# An antibody Fv against a putative pre-16S rRNA nuclease

The binder covers a loop bearing phenylalanine and tryptophan, flanked by both chain ends of its target, a putative pre-16S rRNA nuclease from Bacillota. All structures and binding changes here come from a model's predictions, not from measurements.

Target: MRILGLDYGSKTIGVAVCDPFGWTAQGIETIERKEENNLVASIARLGEIIDQYKVEKIVLGLPKNMNNTEGERVEKTKQFQNRLIREFDLEVILWDERLSTMGASRALTAADMSAKKQKKVIDKMAAVFILQGYLDCH

Starting binder: VH: QITLKESGPTLVKPTQTLTLTCTVSGFVDPRANDNWIRQPPGKALEWLGVIDDKDYLYYNAAFMSRLTITKDNSKNQVVLTMNNMDPVDTATYYCARSDSDRPGIYFEYWGQGTLVTVSS VL: DIQMTQSPSSLSASVGDRVTITCKASQDIIHKLAWYQQKPGKAPKLLIYDASTRYTGVPDRFSGSGYGTDFTFTISSLQPEDIATYFCQQYRSAPLTFGQGTKLEIK

The predicted pose of the binder on its target:
Amino acid sequence: MRILGLDYGSKTIGVAVCDPFGWTAQGIETIERKEENNLVASIARLGEIIDQYKVEKIVLGLPKNMNNTEGERVEKTKQFQNRLIREFDLEVILWDERLSTMGASRALTAADMSAKKQKKVIDKMAAVFILQGYLDCH
Amino acid sequence: QITLKESGPTLVKPTQTLTLTCTVSGFVDPRANDNWIRQPPGKALEWLGVIDDKDYLYYNAAFMSRLTITKDNSKNQVVLTMNNMDPVDTATYYCARSDSDRPGIYFEYWGQGTLVTVSS
Amino acid sequence: DIQMTQSPSSLSASVGDRVTITCKASQDIIHKLAWYQQKPGKAPKLLIYDASTRYTGVPDRFSGSGYGTDFTFTISSLQPEDIATYFCQQYRSAPLTFGQGTKLEIK
């Protein structure tokens, strides 16, 4: 089963996919959003990726605050979840990456990537951490 | 409810190609990973590879140069082909099935196994 | 490749005894470990997955625990029908690898 991992941001969407057997998450791209309120191009690109990899499930990162409260970003993420379900008719799981033991290990690994110049790489790593956390816990 | 059964030759000469067929019967869920696993006499099991319901494949690198796994969905069959057999390949060969609608491969269903002896 | 090492390689115990078998991974496999029972001349049978979850229909006397690299399989009260070889399997990464097995005999 191919599972898609998404890091939904205001300016970008990080995209990861797992191998068909659910062992390893791999970052595949960062989708740039021209306008936060216009998802048409982003949904079209996600559709191409879903078709290419034969994706059957989506794991969407849930951006809870460190004190476990829900903010405005959570509500926008839930609205995006509903849009994905309508467009693709796939199961979409909200995932808090803090629920996996890999979250601490990824923080240490990310520290080795000191350059802010590679924003696209950082965004893809966030999607990988979300998806890998889901895979490890299931 | 589901049954797996390996079939094929029990004796193969060195350098020959082995072909084994796993037939899946009973209530067949198409969303499955089909695996081949072998057990040499007195040794640990060795995983050979897996094919999923969409024909995605993964082979154990140790065997990958000699190994082909295919499916015939019209017959509910999974076929193992292993080239250039050697006496060290003497083992009981199992097909095994895992669920493909979740991550992780552990084997819920096993065939009875078939002993393949490789000797001149 | 992740190597799985079991201990002991063989074990003899009496009916009613508590039996413990260990499995050690050469790398962190988190909880991605299964335990199997294999009786002579028969196919393996899944007992435990995710290190500690019993598979459907498996008696309560079988249990598993562990995380990371060190794992334990326990039979709380050995029964005559438990004569078998028991082995672990990791599924953290390919290739999937198995322990060499522990042969359990009843006195």

Numbering is sequential along each chain. Each mutant is built on and compared with the reference, the best design so far.

## The aromatic loop and its flanks

What follows from heavy-chain valine 50 to arginine, aspartate 52 to tryptophan and serine 100 to leucine, with light-chain leucine 96 to valine?

Prediction: The mutant is computed to be strongly unfavorable. Heavy-chain Val50 and Asp52 originally rest against target Phe21. Bulkier replacements may crowd it, but the mutant cannot be placed reliably.

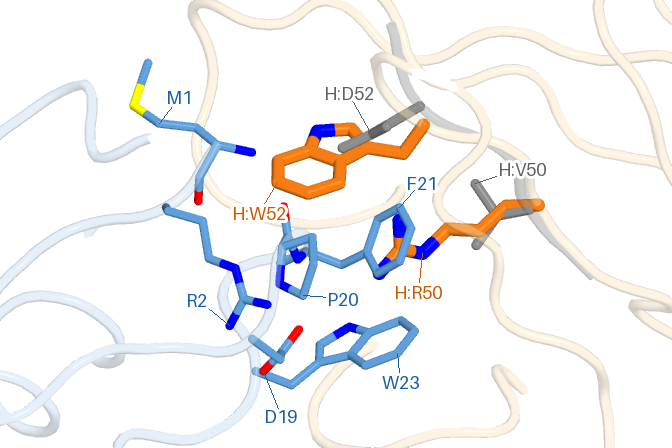
Heavy-chain valine 50 to arginine and aspartate 52 to tryptophan are overlaid on the earlier pose, old side chains gray and new orange, with target residues including Phe21 blue. Each close-up shows one of several predicted models, with close polar atoms joined by dashes; the description keeps to bonds found in a majority of the models.

What about heavy-chain serine 100 to aspartate with light-chain isoleucine 30 to leucine?

Prediction: Computed to be favorable, this pair becomes the reference. Light-chain Leu30 still meets target Asp136, and heavy-chain Gly104 gains a backbone hydrogen bond with target Phe21. That may offset heavy-chain Asp100 approaching the like-charged target Glu56.

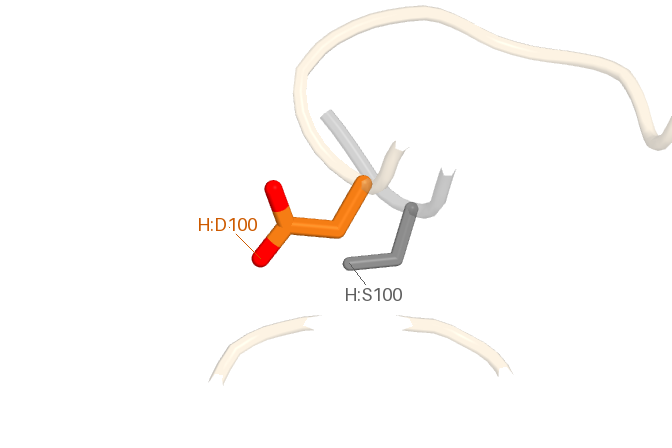
Heavy-chain serine 100 to aspartate appears with no target residue close enough to draw.

How does heavy-chain tyrosine 58 to histidine fare with light-chain alanine 94 to proline?

Prediction: The pair is computed to be favorable and carries forward. The histidine keeps contact with target Phe21 and Trp23, the proline with Trp23. Contacts alone do not explain the gain, though proline may stiffen its loop.

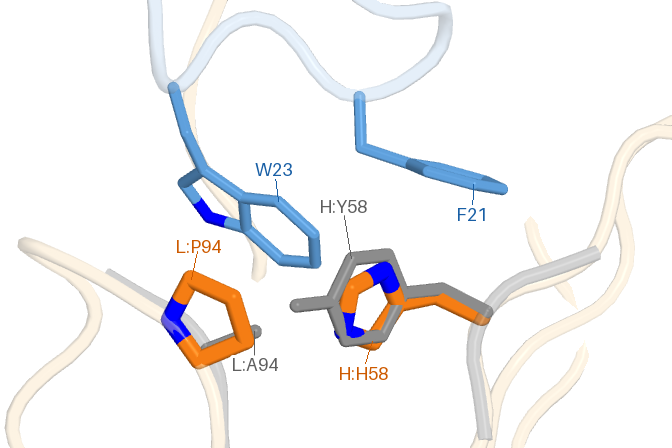
Heavy-chain tyrosine 58 to histidine and light-chain alanine 94 to proline appear with target Phe21 and Trp23.

What comes of heavy-chain arginine 31 to histidine, histidine 58 to aspartate and proline 103 to serine, with light-chain arginine 92 to threonine?

Prediction: This set is computed to be highly unfavorable. Heavy-chain Pro103 nestles against target Tyr134, Leu135 and His138, whereas serine only grazes His138. The salt bridge from light-chain Arg92 to target Asp136 also disappears. Either loss could matter.

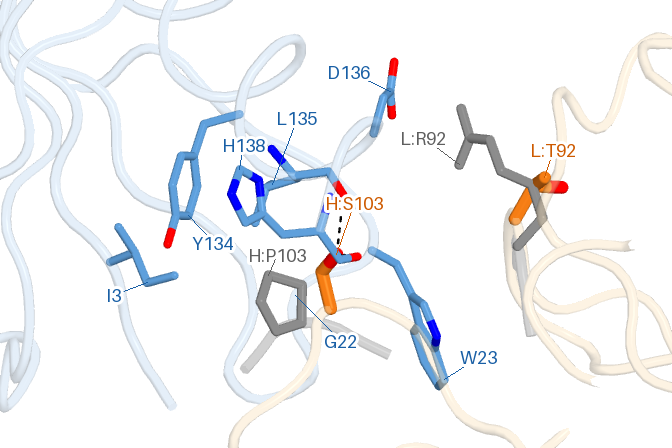
Heavy-chain proline 103 to serine and light-chain arginine 92 to threonine appear with target Leu135, Asp136 and His138.

What about heavy-chain tyrosine 56 to aspartate and leucine 57 to valine, with light-chain lysine 32 to glutamate and proline 94 to alanine?

Prediction: The result is computed to be strongly unfavorable, with no dependable binding arrangement. In the reference, heavy-chain Tyr56 covers target Pro20, and light-chain Lys32 hydrogen-bonds to the backbone of target Leu135 and His138. Glutamate cannot donate such bonds and might repel target Asp136.

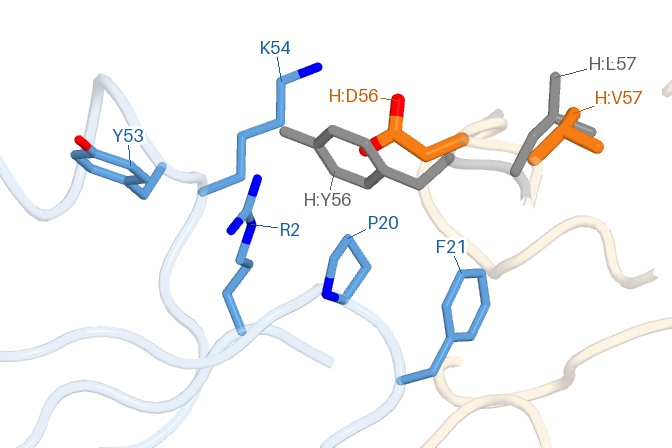
Heavy-chain tyrosine 56 to aspartate and leucine 57 to valine are overlaid on the earlier pose near target Pro20 and Phe21.

How does heavy-chain aspartate 101 to tyrosine fare with light-chain leucine 96 to tyrosine?

Prediction: Together they are computed to be very unfavorable. Light-chain Tyr96 adds a hydrogen bond to target Trp23, but heavy-chain Ile105 loses contact with that ring, and heavy-chain Pro103 with target His138. The added bulk may displace neighbors.

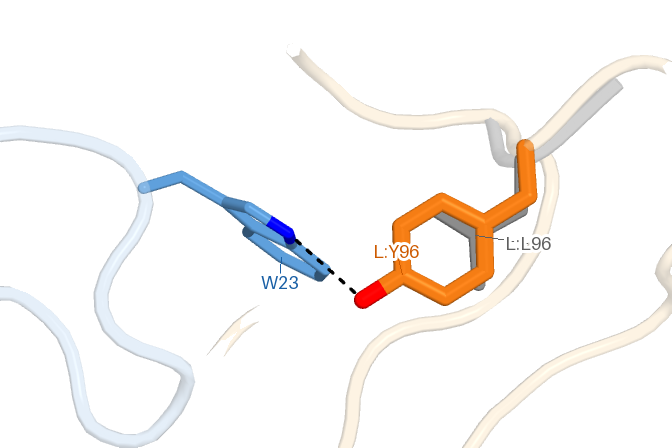
Light-chain leucine 96 to tyrosine appears beside target Trp23.

What follows from heavy-chain leucine 57 to phenylalanine, with light-chain leucine 30 to valine, serine 93 to threonine and leucine 96 to isoleucine?

Prediction: The mutant is computed to be about neutral, so the reference stays. Light-chain Val30 loosens on target Asp136, and light-chain Ile96 leaves target Trp23. New contacts, including heavy-chain Trp47 against that tryptophan, may compensate.

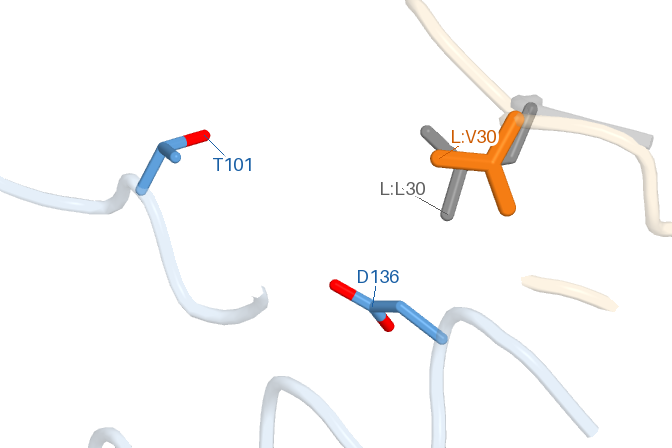
Light-chain leucine 30 to valine appears with target Thr101 and Asp136.

What about heavy-chain aspartate 101 to glutamate and isoleucine 105 to tryptophan?

Prediction: These mutations are computed to be strongly unfavorable. The tryptophan keeps isoleucine's contacts with target Phe21 and Trp23 and adds a hydrogen bond to the Phe21 backbone, while the glutamate stays peripheral. The contacts leave the drop unexplained.

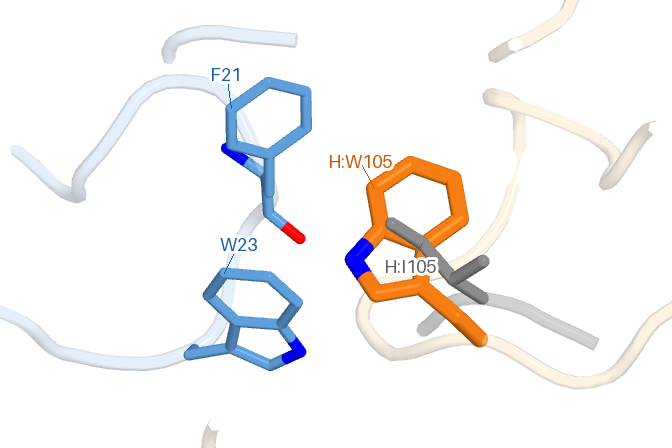
Heavy-chain isoleucine 105 to tryptophan appears beside target Phe21 and Trp23.

## The target's chain ends

How does heavy-chain arginine 102 to threonine fare with light-chain histidine 31 to tyrosine?

Prediction: The pair is computed to be unfavorable. Where histidine leans on target Cys137, tyrosine also hydrogen-bonds to the backbone of Asp136, Cys137 and His138. Heavy-chain position 102 has no lasting target contact either way, so the cause is unclear.

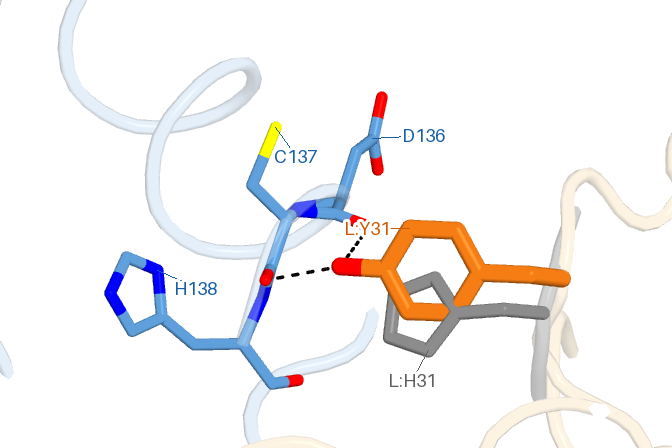
Light-chain histidine 31 to tyrosine appears with target Asp136, Cys137 and His138.

What comes of heavy-chain tyrosine 56 to lysine and aspartate 100 to tryptophan?

Prediction: The effect is computed to be highly unfavorable. The lysine trades packing against target Pro20 for a hydrogen bond to Gln26, and the tryptophan loses aspartate's bond to the target Met1 backbone. The binder shifts, perhaps to accommodate the bulk, and heavy-chain Lys54 loses its salt bridge to target Glu56.

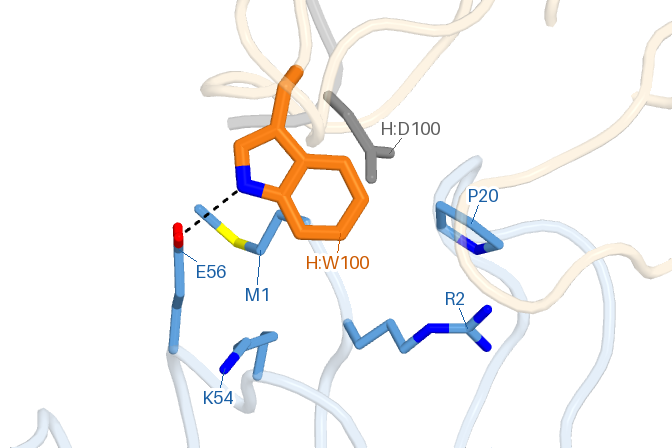
Heavy-chain aspartate 100 to tryptophan appears near target Met1 and Glu56, with the old binder overlaid on the new pose.

What about heavy-chain aspartate 52 to serine, aspartate 100 to serine and aspartate 101 to arginine, with light-chain tyrosine 91 to phenylalanine?

Prediction: This set is computed to be favorable and becomes the reference. Heavy-chain Ser52 retains contact with target Phe21. Heavy-chain Ser100 bonds backbone to backbone with target Met1, and heavy-chain Arg101 lies against that methionine, which aspartate only skimmed. Shedding three negative charges plausibly suits a surface bearing target Glu56.

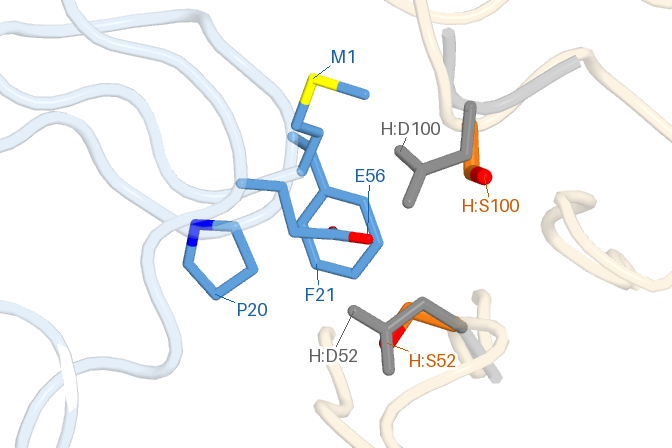
Heavy-chain aspartate 52 to serine and aspartate 100 to serine appear with target Met1, Phe21 and Glu56.

How do light-chain leucine 30 to lysine and lysine 32 to leucine fare?

Prediction: The swap is computed to be strongly unfavorable. Light-chain Lys30 gains a salt bridge to target Asp136, but light-chain Leu32 forfeits the hydrogen bonds to the backbone of target Leu135 and His138. The lysine's placement seems to matter more than net charge.

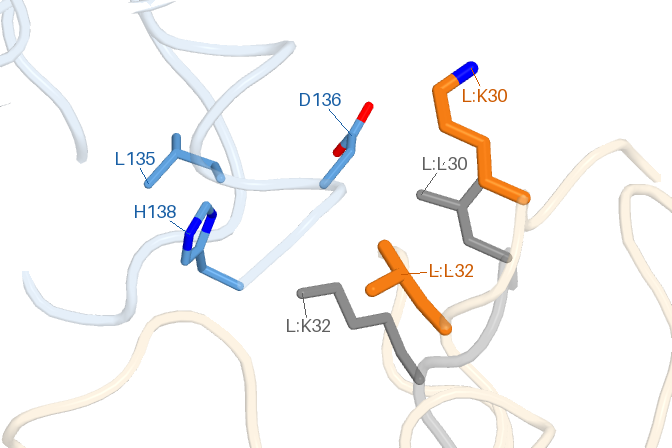
Light-chain leucine 30 to lysine and lysine 32 to leucine appear with target Leu135, Asp136 and His138.

## The charged rim and hydrophobic center

What follows from heavy-chain proline 30 to threonine, serine 52 to aspartate and lysine 54 to arginine, with light-chain phenylalanine 91 to tyrosine?

Prediction: The combination is computed to be unfavorable. Heavy-chain Arg54 forms a salt bridge with target Glu56, which lysine hardly reaches in this reference. However, hydrogen bonds to the backbone of target Phe21 and Trp23 vanish, possibly outweighing it.

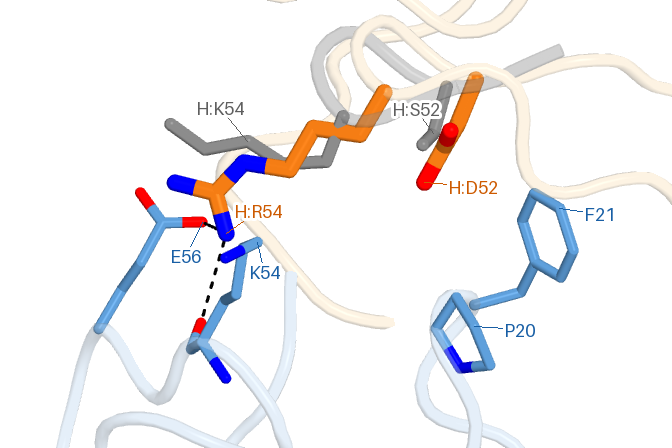
Heavy-chain serine 52 to aspartate and lysine 54 to arginine appear with target Phe21, Lys54 and Glu56.

What about heavy-chain isoleucine 105 to leucine with light-chain proline 94 to asparagine?

Prediction: This mutant is computed to be very unfavorable. Both positions keep their aromatic partners, yet heavy-chain Gly104 and light-chain Arg92 lose their bonds to the backbone of target Phe21 and Trp23, respectively. Side-chain shape or loop stiffness may help align those bonds.

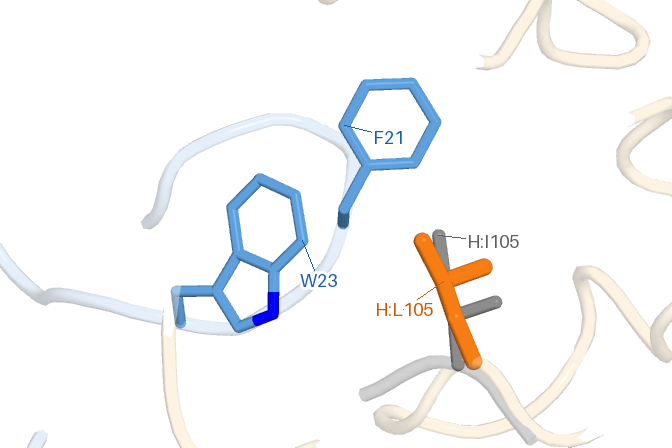
Heavy-chain isoleucine 105 to leucine appears beside target Phe21 and Trp23.

How do heavy-chain leucine 57 to isoleucine and arginine 101 to phenylalanine fare?

Prediction: They are computed to be unfavorable. Phenylalanine only brushes target Met1, where arginine packed, and heavy-chain Ser100 loses its backbone bond there. A flexible side chain may suit this spot better than a ring.

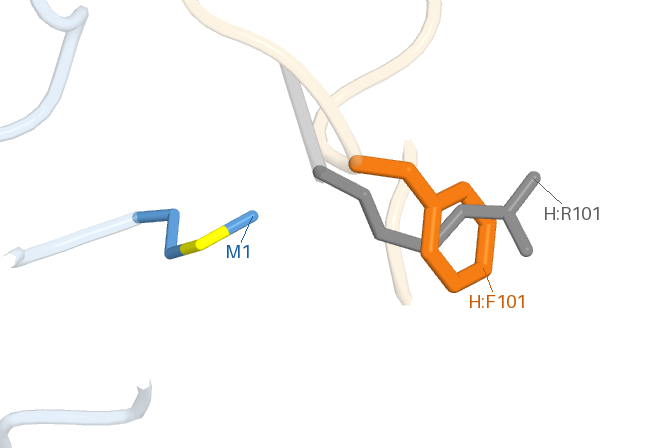
Heavy-chain arginine 101 to phenylalanine appears beside target Met1.

What do heavy-chain proline 30 to threonine and lysine 54 to arginine do by themselves?

Prediction: Computed to be roughly neutral, they are not kept. Heavy-chain Thr30, like proline, stays off the target, and heavy-chain Arg54 again bridges to target Glu56, without evident benefit. The earlier loss involving this pair therefore probably traces to heavy-chain Asp52, light-chain Tyr91 or both.

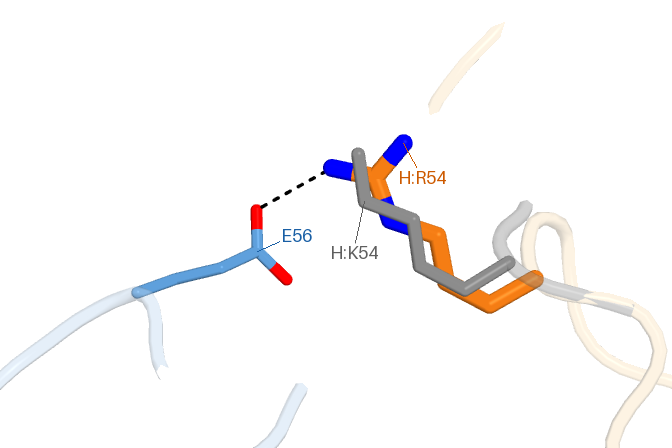
Heavy-chain lysine 54 to arginine appears beside target Glu56.

What comes of heavy-chain asparagine 33 to aspartate, valine 50 to threonine and proline 103 to leucine, with light-chain leucine 30 to alanine?

Prediction: The set is computed to be unfavorable. Heavy-chain Asp33 and light-chain Ala30 largely lose contact with target Phe21 and Asp136, respectively, while heavy-chain Leu103 exchanges target Gly22 for Ile3. Looser packing may be responsible.

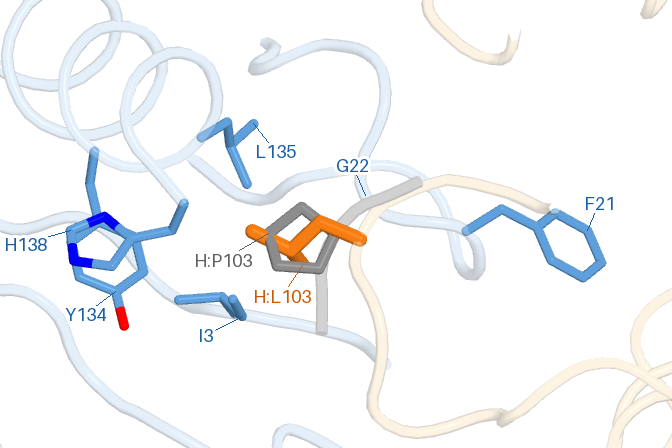
Heavy-chain proline 103 to leucine appears with target Ile3, Gly22, Leu135 and His138.

## The whole interface

The best design is computed to be far more favorable than the start. It carries heavy-chain aspartate 52 to serine, tyrosine 58 to histidine and aspartate 101 to arginine, with light-chain isoleucine 30 to leucine, tyrosine 91 to phenylalanine and alanine 94 to proline.

Best design: VH: QITLKESGPTLVKPTQTLTLTCTVSGFVDPRANDNWIRQPPGKALEWLGVISDKDYLHYNAAFMSRLTITKDNSKNQVVLTMNNMDPVDTATYYCARSDSRRPGIYFEYWGQGTLVTVSS VL: DIQMTQSPSSLSASVGDRVTITCKASQDILHKLAWYQQKPGKAPKLLIYDASTRYTGVPDRFSGSGYGTDFTFTISSLQPEDIATYFCQQFRSPPLTFGQGTKLEIK

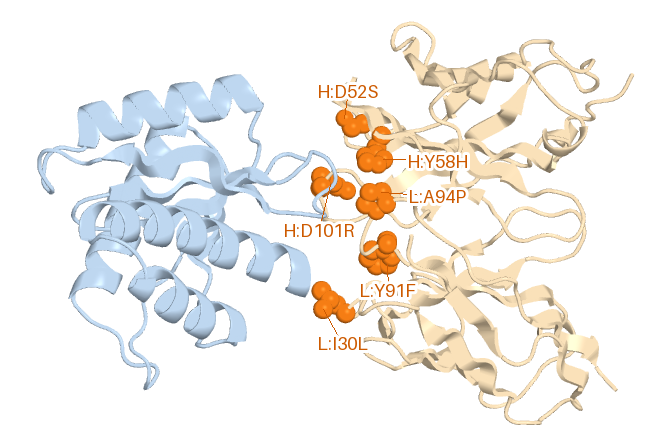
The whole complex shows the target in pale blue, the binder in pale orange and side chains differing from the start as orange spheres.

Because mutations come in groups, individual preferences remain inferences. Around target Phe21 and Trp23, the predictions favor modestly sized side chains: nonpolar heavy-chain Val50 and Ile105 and light-chain Pro94 and Leu96, alongside polar heavy-chain Asn33, Ser52 and His58. Beside them, aromatic heavy-chain Tyr56 covers target Pro20.

At the target's C-terminal end, they favor compact heavy-chain Pro103, aliphatic light-chain Leu30 and the hydrogen-bond donor light-chain Lys32. At target Met1, they favor small heavy-chain Ser100 and long, positive heavy-chain Arg101. They argue against crowding the aromatic loop, adding acidic residues around it, or giving up bonds to the target's backbone for salt bridges at the rim.